User: The target is a secreted protein from Actinomycetes, possibly just one domain of it: MPGVTPVALGSPERTAADLLAVLRRIKGTRDPGLEVSATQAAELAHRPGCGLLAVVEHPGADPALLMAGVVPVDRPVDPDLGVRLDGPAIRDVTRGVTATGCPVVIVERIPVTGTGAQLQVVVTDPAHPRVAVFTLHSPTGRGWLDVAGLAGRFVSGIEFDDPGLTGRGTRSASGRPPGGTSGRSARR

The starting design is a 68-residue minibinder: MTEKEKEIEKFLEEEMKKILDVVIELEDPEKLIAELLNSLAFAFGVSPEINDRAYEKVIEELERRKRQ

Co-folded model of the target and the binder:
């Protein structure tokens, strides 16, 4: 997707270096907090359950960091789970349905540290007991509406793959499709 | 630990306690709690150590509620 640049989840050190390189290309090297932000983001993205780390870019906006993961659960979870994250650091909580038919709750937060902006998105798979969690973090908040809108469009188009084949380890999508043409089987 | 770090840890703990009555019905809620807490830590640029401390406190509270 345009504006969303994935960063490989090799090792935490390599991920941090790659993430920092992307951020420096966009912002330049004069922001001394970039290295700390990249290191912490990379470490958190290597925790179990995470399948995506990316940079979100939009013209006129500072870059934002996107992390995503899928969590299997033992029974269907209330789609309004994210509503419970309400608190003093909340600007808005929005309920909806993605373009692919998944219930979604969007939690927009006010910065605890006084700068920046954050978005948490909880997407429930209506077909299987699992939840996708997307997190968008803008350290500066500059151009937030644009990067948040782009992230929202990205999330709205997601499709859950077959259970047990996504984001949980050694996923090799290139090795699965017979015949060489990409299957669309899991993308609905 | 700095005053700011203490405030962040408490924030994470209190935010996650809000979901406990929803997730307590799951047989194995720990993975979902861990993922949501990791999401909060990522959102606020929090160190893994503070994340882990908050997680332990949330799990202690979950276990306390299960005993009731």
């Amino acid at each position: 997707m345009p504006g969303v640049t994935p960063v490989a989840l090799g090792s935490p050190e390599r991920t941090a270096a790659d993430l920092l390189a992307v951020l420096r290309r966009i912002k330049g090297t004069r922001d001394p907090g970039l290295e700390v932000s990249a290191t912490q983001a990379a470490e958190l993205a290597h925790r179990p359950g995470c399948g995506l780390l990316a940079v979100v870019e939009h013209p006129g906006a500072d870059p934002a960091l996107l992390m995503a993961g899928v969590v299997p659960v033992d029974r269907p979870v209330d789609p309004d789970l994210g509503v419970r994250l309400d608190g003093p650091a909340i600007r808005d909580v929005t309920r909806g349905v993605t373009a692919t038919g998944c219930p979604v709750v969007i939690v927009e937060r006010i910065p605890v540290t006084g700068t920046g902006a954050q978005l948490q998105v909880v997407v429930t798979d209506p077909a299987h007991p699992r939840v996708a969690v997307f997190t968008l973090h803008s350290p500066t908040g500059r151009g937030w509406l644009d990067v948040a809108g782009l992230a929202g469009r990205f999330v709205s188009g997601i499709e859950f793959d077959d259970p047990g084949l996504t984001g949980r380890g050694t996923r090799s999508a290139s090795g699965r499709p017979p015949g060489g043409t990409s299957g669309r089987s899991a993308r609905r | 630990m700095t005053e700011k770090e203490k405030e962040i840890e408490k924030f994470l703990e209190e935010e996650m306690k809000k979901i406990l009555d929803v997730v307590i019905e799951l047989e194995d809620p720990e993975k979902l709690i861990a993922e949501l807490l990791n999401s909060l830590a990522f959102a606020f640029g929090v160190s893994p150590e503070i994340n882990d401390r908050a997680y332990e406190k949330v799990i202690e509270e979950l276990e306390r509620r299960k005993r009731q």

How does it sit?

Reply: Every structure and binding outcome here is computed, not measured. The binder's second helix lies across a target sheet, with F42 among the target's L44, L53, L65 and M67, and S39 hydrogen-bonding to target Q120 and T135. Its first helix rests I19 and V22 against target L81 and R84, and the connecting loop follows target residues 73 to 77. From the third helix, D52 forms a salt bridge with target R47.

User: Binder P48, in the third helix, touches target E43. Characterise the effect of P48A on binding.

Reply: Favourable: predicted binding improves. A48 makes a backbone hydrogen bond with target R47. Replacing proline frees a backbone NH and relaxes the local geometry, which may let the helix settle. This variant becomes the baseline, the best design so far, on which further substitutions are made.

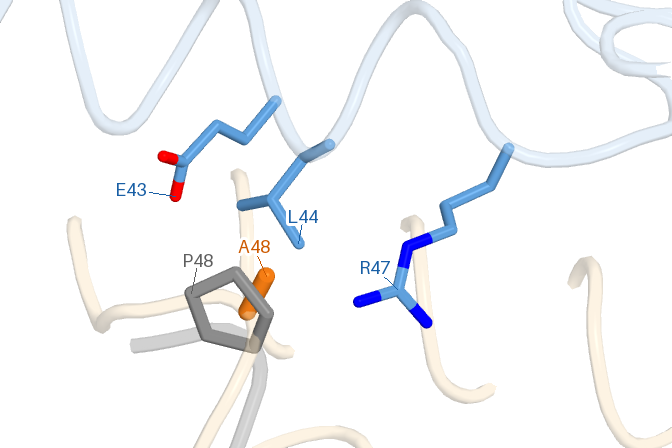
P48A beside target E43, L44 and R47, with the old side chain gray, the new one orange and target residues blue. In every panel, a dashed line is a polar contact in that particular model; only those that persist from model to model count as bonds in the text.

User: Binder L26 touches target D74 and R75, K31 grazes V71, F42 fills its hydrophobic pocket, and A43 meets Q118 and H137. Before I order L26A+K31E+F42H+A43S, does it hurt binding?

Reply: Yes, predicted binding suffers badly, and no reliable pose emerges. A more polar histidine in that pocket is a plausible cause, but the substitutions cannot be separated.

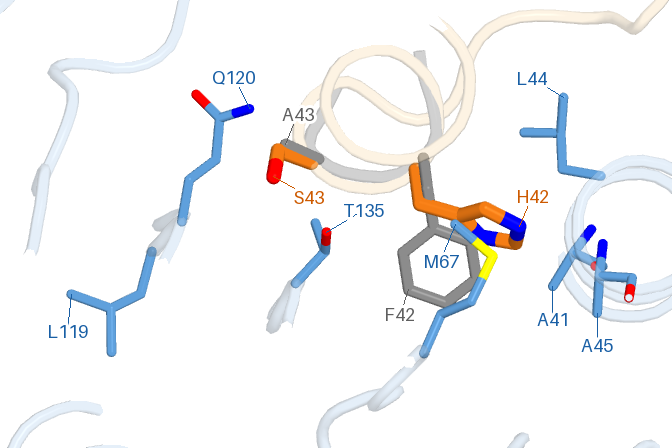
F42H and A43S overlaid on the baseline pose, near target A41, L44, M67 and T135.

User: Thinking about E15R+I19L+L26M+E35D. Binder E15 pairs with target R109, I19 touches L81, R84 and L85, L26 meets D74 and R75, and E35 lies on G49, V71 and V133. Worth it?

Reply: Probably not; binding is predicted to fall steeply, with no dependable placement. R15 would turn a salt bridge into repulsion, and D35 offers less reach across the valines, though any of the four could be responsible.

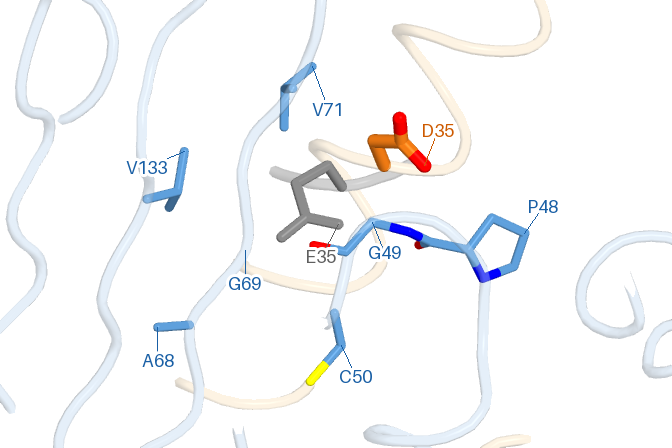
E35D near target G49, V71 and V133.

User: Binder F44, in the second helix, rests against target R109, V112 and Q118. Does F44Y make a weaker binder?

Reply: Not weaker; stronger, in the prediction. Y44 keeps those contacts, adds target P111 and hydrogen-bonds to the backbone of I110. Binder K18 loses its bond to target D86, and binder L36 leaves target L81. Tyrosine probably suits this partly polar site by keeping the ring while adding a hydroxyl. F44Y joins the baseline.

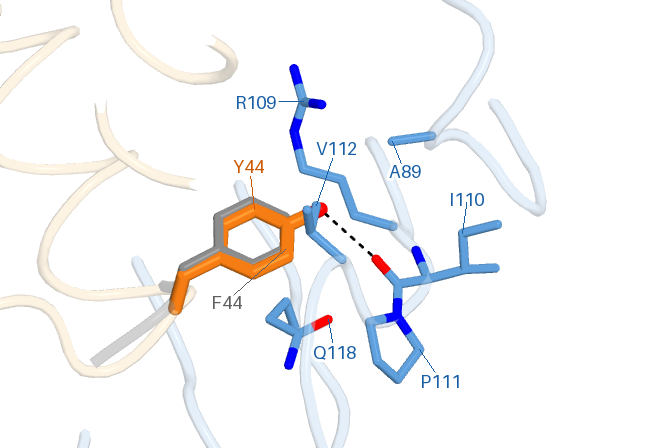
F44Y among target R109, I110, P111, V112 and Q118.

User: Binder I8 touches target V112, L36 touches V133, N38 bonds to the L44 backbone, and A43 sits against Q118. How does I8R+L36V+N38K+A43R affect the favourability of binding?

Reply: It drops sharply in the prediction, leaving no credible pose. Arginine may not fit where alanine did, and K38 would bring positive charge near target R47, but neither is tested alone.

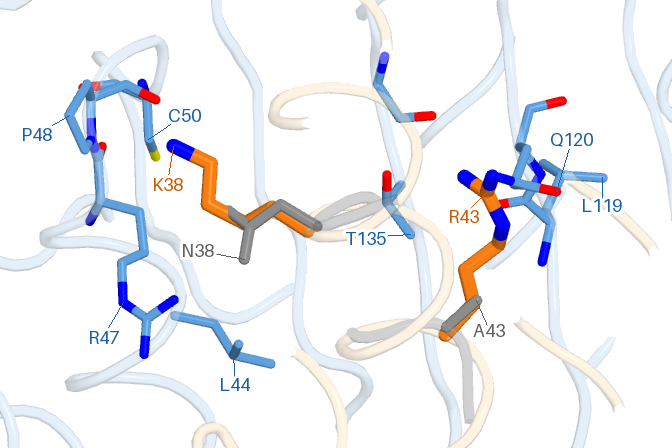
A43R and N38K overlaid on the baseline pose, near target L44, R47, Q120 and T135.

User: In the binder's loop, L26 touches target D74 and R75, and D28 makes a backbone bond with D74. In its second helix, E35 lies on target G49, V71 and V133, and L40 on R109. Does L26Q+D28E+E35Q+L40T push affinity up or down?

Reply: Up, as modelled. Q26 hydrogen-bonds to the backbone of target D74 and R75, Q35 to that of G49, and T40 to Q120, while E28 keeps the D74 bond. In the binder's first helix, F11 and E15 move to target D86, giving up A89, V112 and R109, and K18 bonds with target R84. Satisfying exposed polar groups probably helps, though this variant cannot apportion credit. All four enter the baseline.

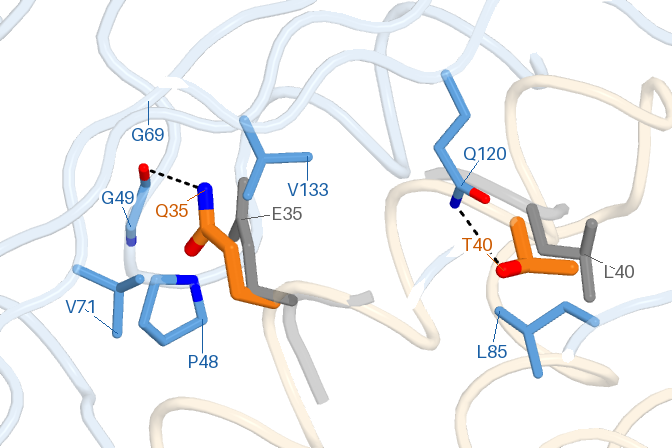
E35Q and L40T near target G49, V71, Q120 and V133.

User: Binder Y55, in the third helix, has no lasting target contact. What is the effect of Y55E?

Reply: Strongly unfavourable: predicted binding suffers. E55 makes no lasting contact either, yet binder I19 loses target L81 and R84. Local contacts don't explain this; the tyrosine may support the binder's own fold.

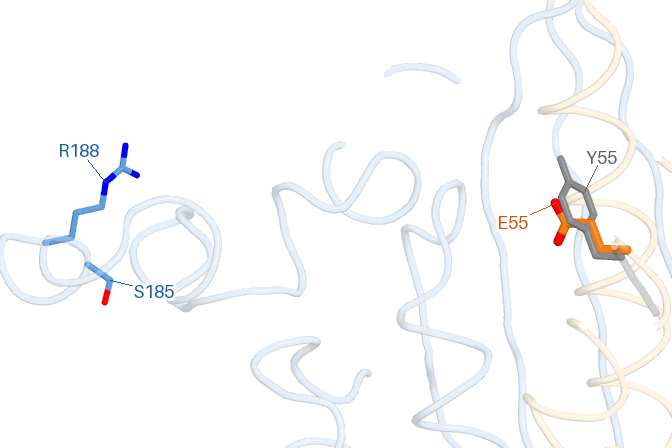
Y55E with target S185 and R188.

User: In the baseline, binder Y44 hydrogen-bonds to target D86 and touches P111 and Q118. Would Y44R hurt binding?

Reply: Yes, severely by prediction, and the pose becomes uncertain. Arginine could in principle pair with target D86, but it lacks the ring shared by phenylalanine and tyrosine and may be repelled by target R109.

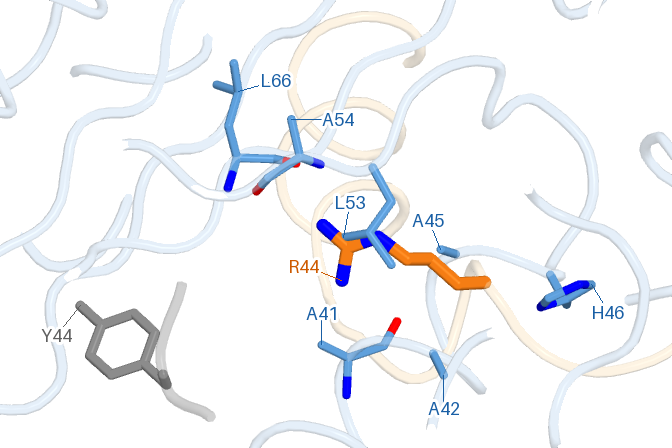
Y44R overlaid on the baseline pose, with target A41, A45, L53 and L66.

User: Binder Q26 bonds to the backbone of target D74 and R75. Is going back with Q26L worth it?

Reply: Probably not; a fall in binding is expected. Leucine still touches both residues but loses the hydrogen bonds. This isolates one of the substitutions that arrived together and suggests that the glutamine amide contributes.

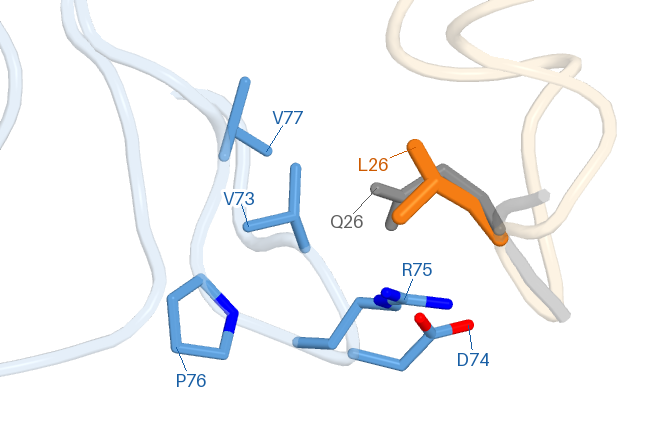
Q26L beside target V73, D74 and R75.

User: Binder E25, ending the first helix, has a backbone bond with target R75. Does E25W weaken the binder?

Reply: Yes, it is predicted to be much weaker. W25 keeps that bond and lies against R75, but binder Q26, L32 and Q35 lose their respective links to target D74, V77 and the G49 backbone. The bulky ring may displace the loop, and removing a negative charge near an arginine could also cost something.

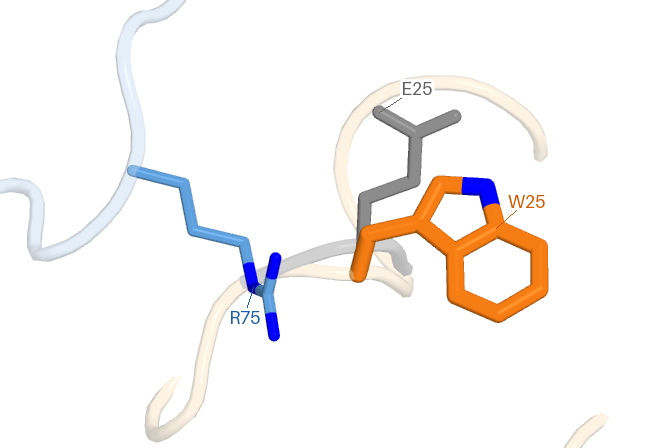
E25W next to target R75.

User: Back at binder Q26, with its bonds to target D74 and R75, how does Q26Y affect the favourability of binding?

Reply: The computed favourability goes down. Y26 touches target V73 and R75 and bonds to the P76 backbone instead, while binder E28 loses target D74 and binder L32 loses V77. A different hydrogen bond apparently cannot make up for glutamine's fit.

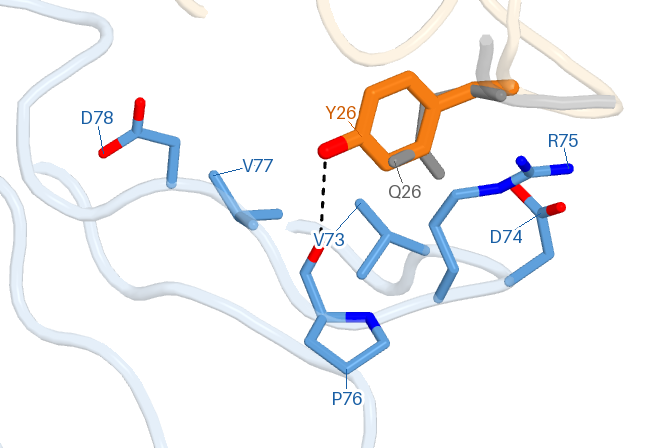
Q26Y along target V73, R75 and P76.

User: Binder L32, early in the second helix, rests on target V77. Does L32Y move affinity up or down?

Reply: Down, according to the prediction. Y32 lies on target V71 and V73 instead, and binder F11, E15 and K18 lose their contacts with target D86 and R84. The larger, more polar side chain may fit this hydrophobic patch less well.

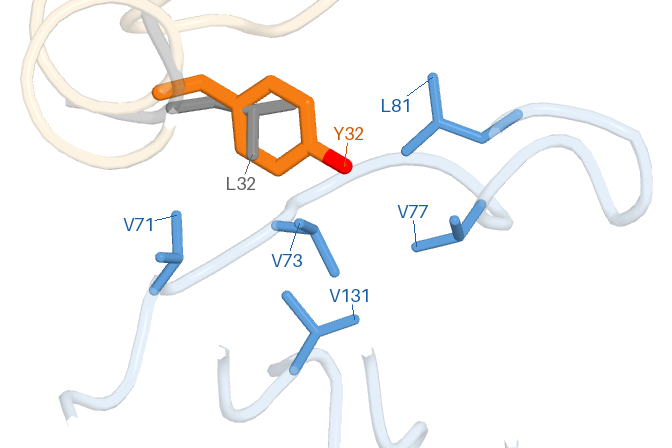
L32Y among target V71, V73, V77 and L81.

User: Binder E28 makes a backbone bond with target D74. Characterise the reversion E28D.

Reply: Unfavourable: modelled binding declines. D28 keeps the bond, but binder F11 and E15 swing from target D86 back to A89, V112 and R109. Glutamate therefore seems to contribute, although the contact at position 28 doesn't show why.

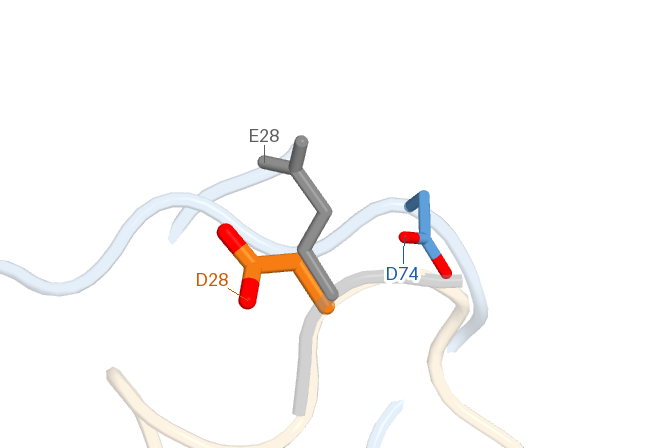
E28D beside target D74.

User: Binder F11 touches target D86, K18 bonds with R84, L36 touches L81, and F42 occupies the pocket. Does F11I+K18T+L36K+F42Y hurt binding?

Reply: Yes, a large loss is predicted, and the binder shifts. I11 moves to target V112, T18 only brushes G87, and K36 pairs with D86 and bonds to Q120 but sits near positive R109. Y42 bonds to the target L65 backbone while losing L44, L53, L66 and T135. The new polar bonds may not repay the lost packing, though no single substitution can be blamed.

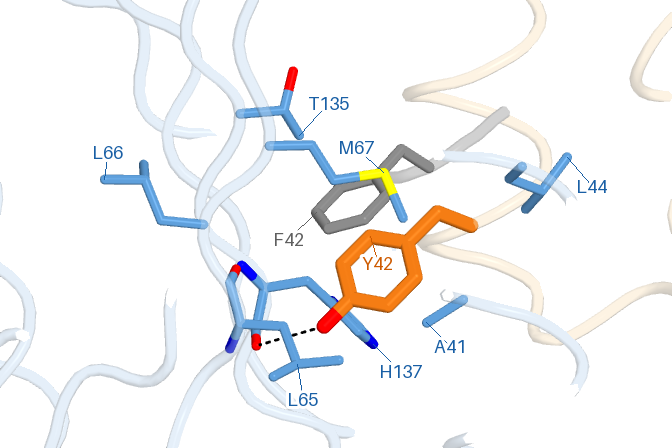
F42Y among target L44, L65, M67 and T135.

User: Thinking about F42M alone. Binder F42 touches target A41, L44, L53, L65, L66, M67, T135 and H137. Worth it?

Reply: Probably not; predicted binding falls a long way. M42 no longer reaches target L53, L66 or T135, and the pose moves, pulling binder I19 off target L81. Being hydrophobic seems insufficient here: the pocket probably needs a broad, rigid ring.

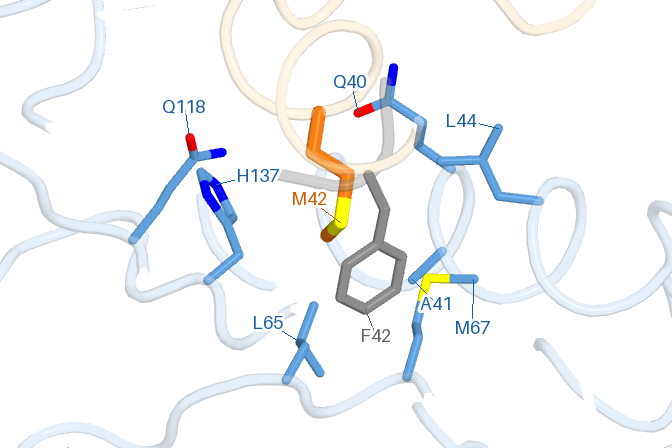
F42M among target A41, L44, L65, M67 and H137.

User: Binder E15 bonds to the backbone of target D86, E25 and E28 make backbone bonds with R75 and D74, and L32 touches V77. Is E15P+E25N+E28D+L32I a weaker binder?

Reply: Yes, far weaker as computed. P15 only grazes target residues 84 to 86, N25 keeps its bond, D28 loses steady contact, and I32 moves to target V71 and V73. Proline may distort the first helix, and E28D is already unfavourable alone, but each one's share is unknown.

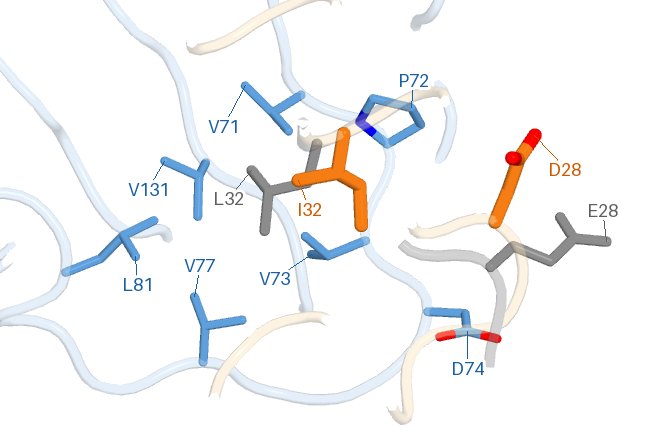
L32I and E28D near target V71, V73, D74 and V77.

User: Binder Y55 makes no steady contact with the target. What does Y55D do to the favourability of binding?

Reply: It is predicted to drop greatly, with no trustworthy pose. Both acids fare badly here, which would fit either a structural role for the tyrosine or a cost of added negative charge. The contacts cannot settle it.

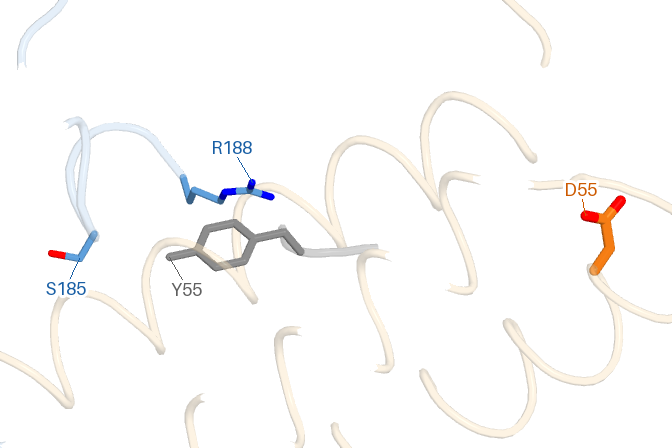
Y55D overlaid on the baseline pose, with target S185 and R188.

User: And Q26I, replacing the binder glutamine that bonds to target D74 and R75: affinity up or down?

Reply: Well down, in the prediction. I26 touches only target V73, and binder E28, Q35 and F42 lose their bonds to target D74, G49 and H137. Like leucine, isoleucine has no amide, and its branching near the backbone may also strain the loop, explaining the larger loss.

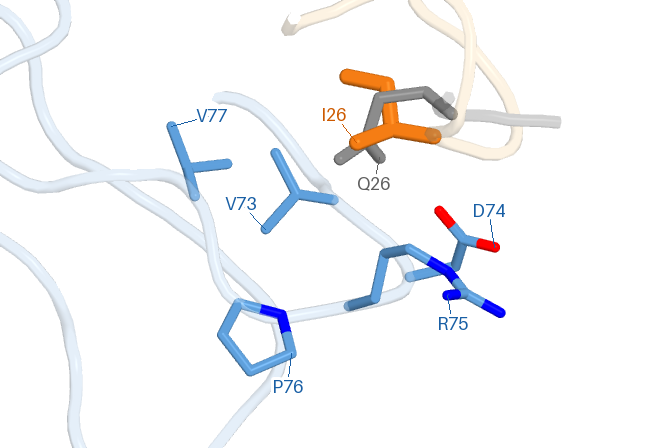
Q26I beside target V73, D74 and R75.

User: Which design is best overall, and what does this target want?

Reply: The best carries L26Q+D28E+E35Q+L40T+F44Y+P48A. It is predicted to bind far better than the start, with a confidently modelled interface: MTEKEKEIEKFLEEEMKKILDVVIEQEEPEKLIAQLLNSTAFAYGVSAEINDRAYEKVIEELERRKRQ

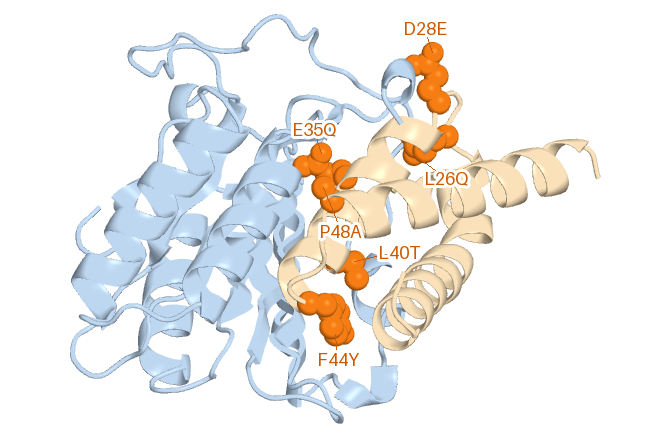
The whole final complex, with the target pale blue, the binder pale orange and side chains that differ from the start as orange spheres.

The predictions favour a hydrophobic core edged with hydrogen bonds. The binder's core wants phenylalanine at 42, in the pocket lined by target L44, L53, L65 and M67, and leucine at 32, against target V77. Binder I19, V22, V23 and L36 cover target L81, though none is tested alone.

Around that core, the predictions favour glutamine at 26 for the backbone of target D74 and R75, glutamate at 25 and 28, tyrosine at 44 near target P111 and Q118, and alanine rather than proline at 48. Binder Q35 and T40 add hydrogen bonds of unproven individual value, alongside those from N38 and S39 and the salt bridges from binder D21 and D52 to target R84 and R47.

They disfavour methionine at 42, arginine at 44, hydrophobic or aromatic replacements at 26, and large rings at 25 or 32. They also favour keeping tyrosine at 55 over either acid, even though it has no steady contact with the target.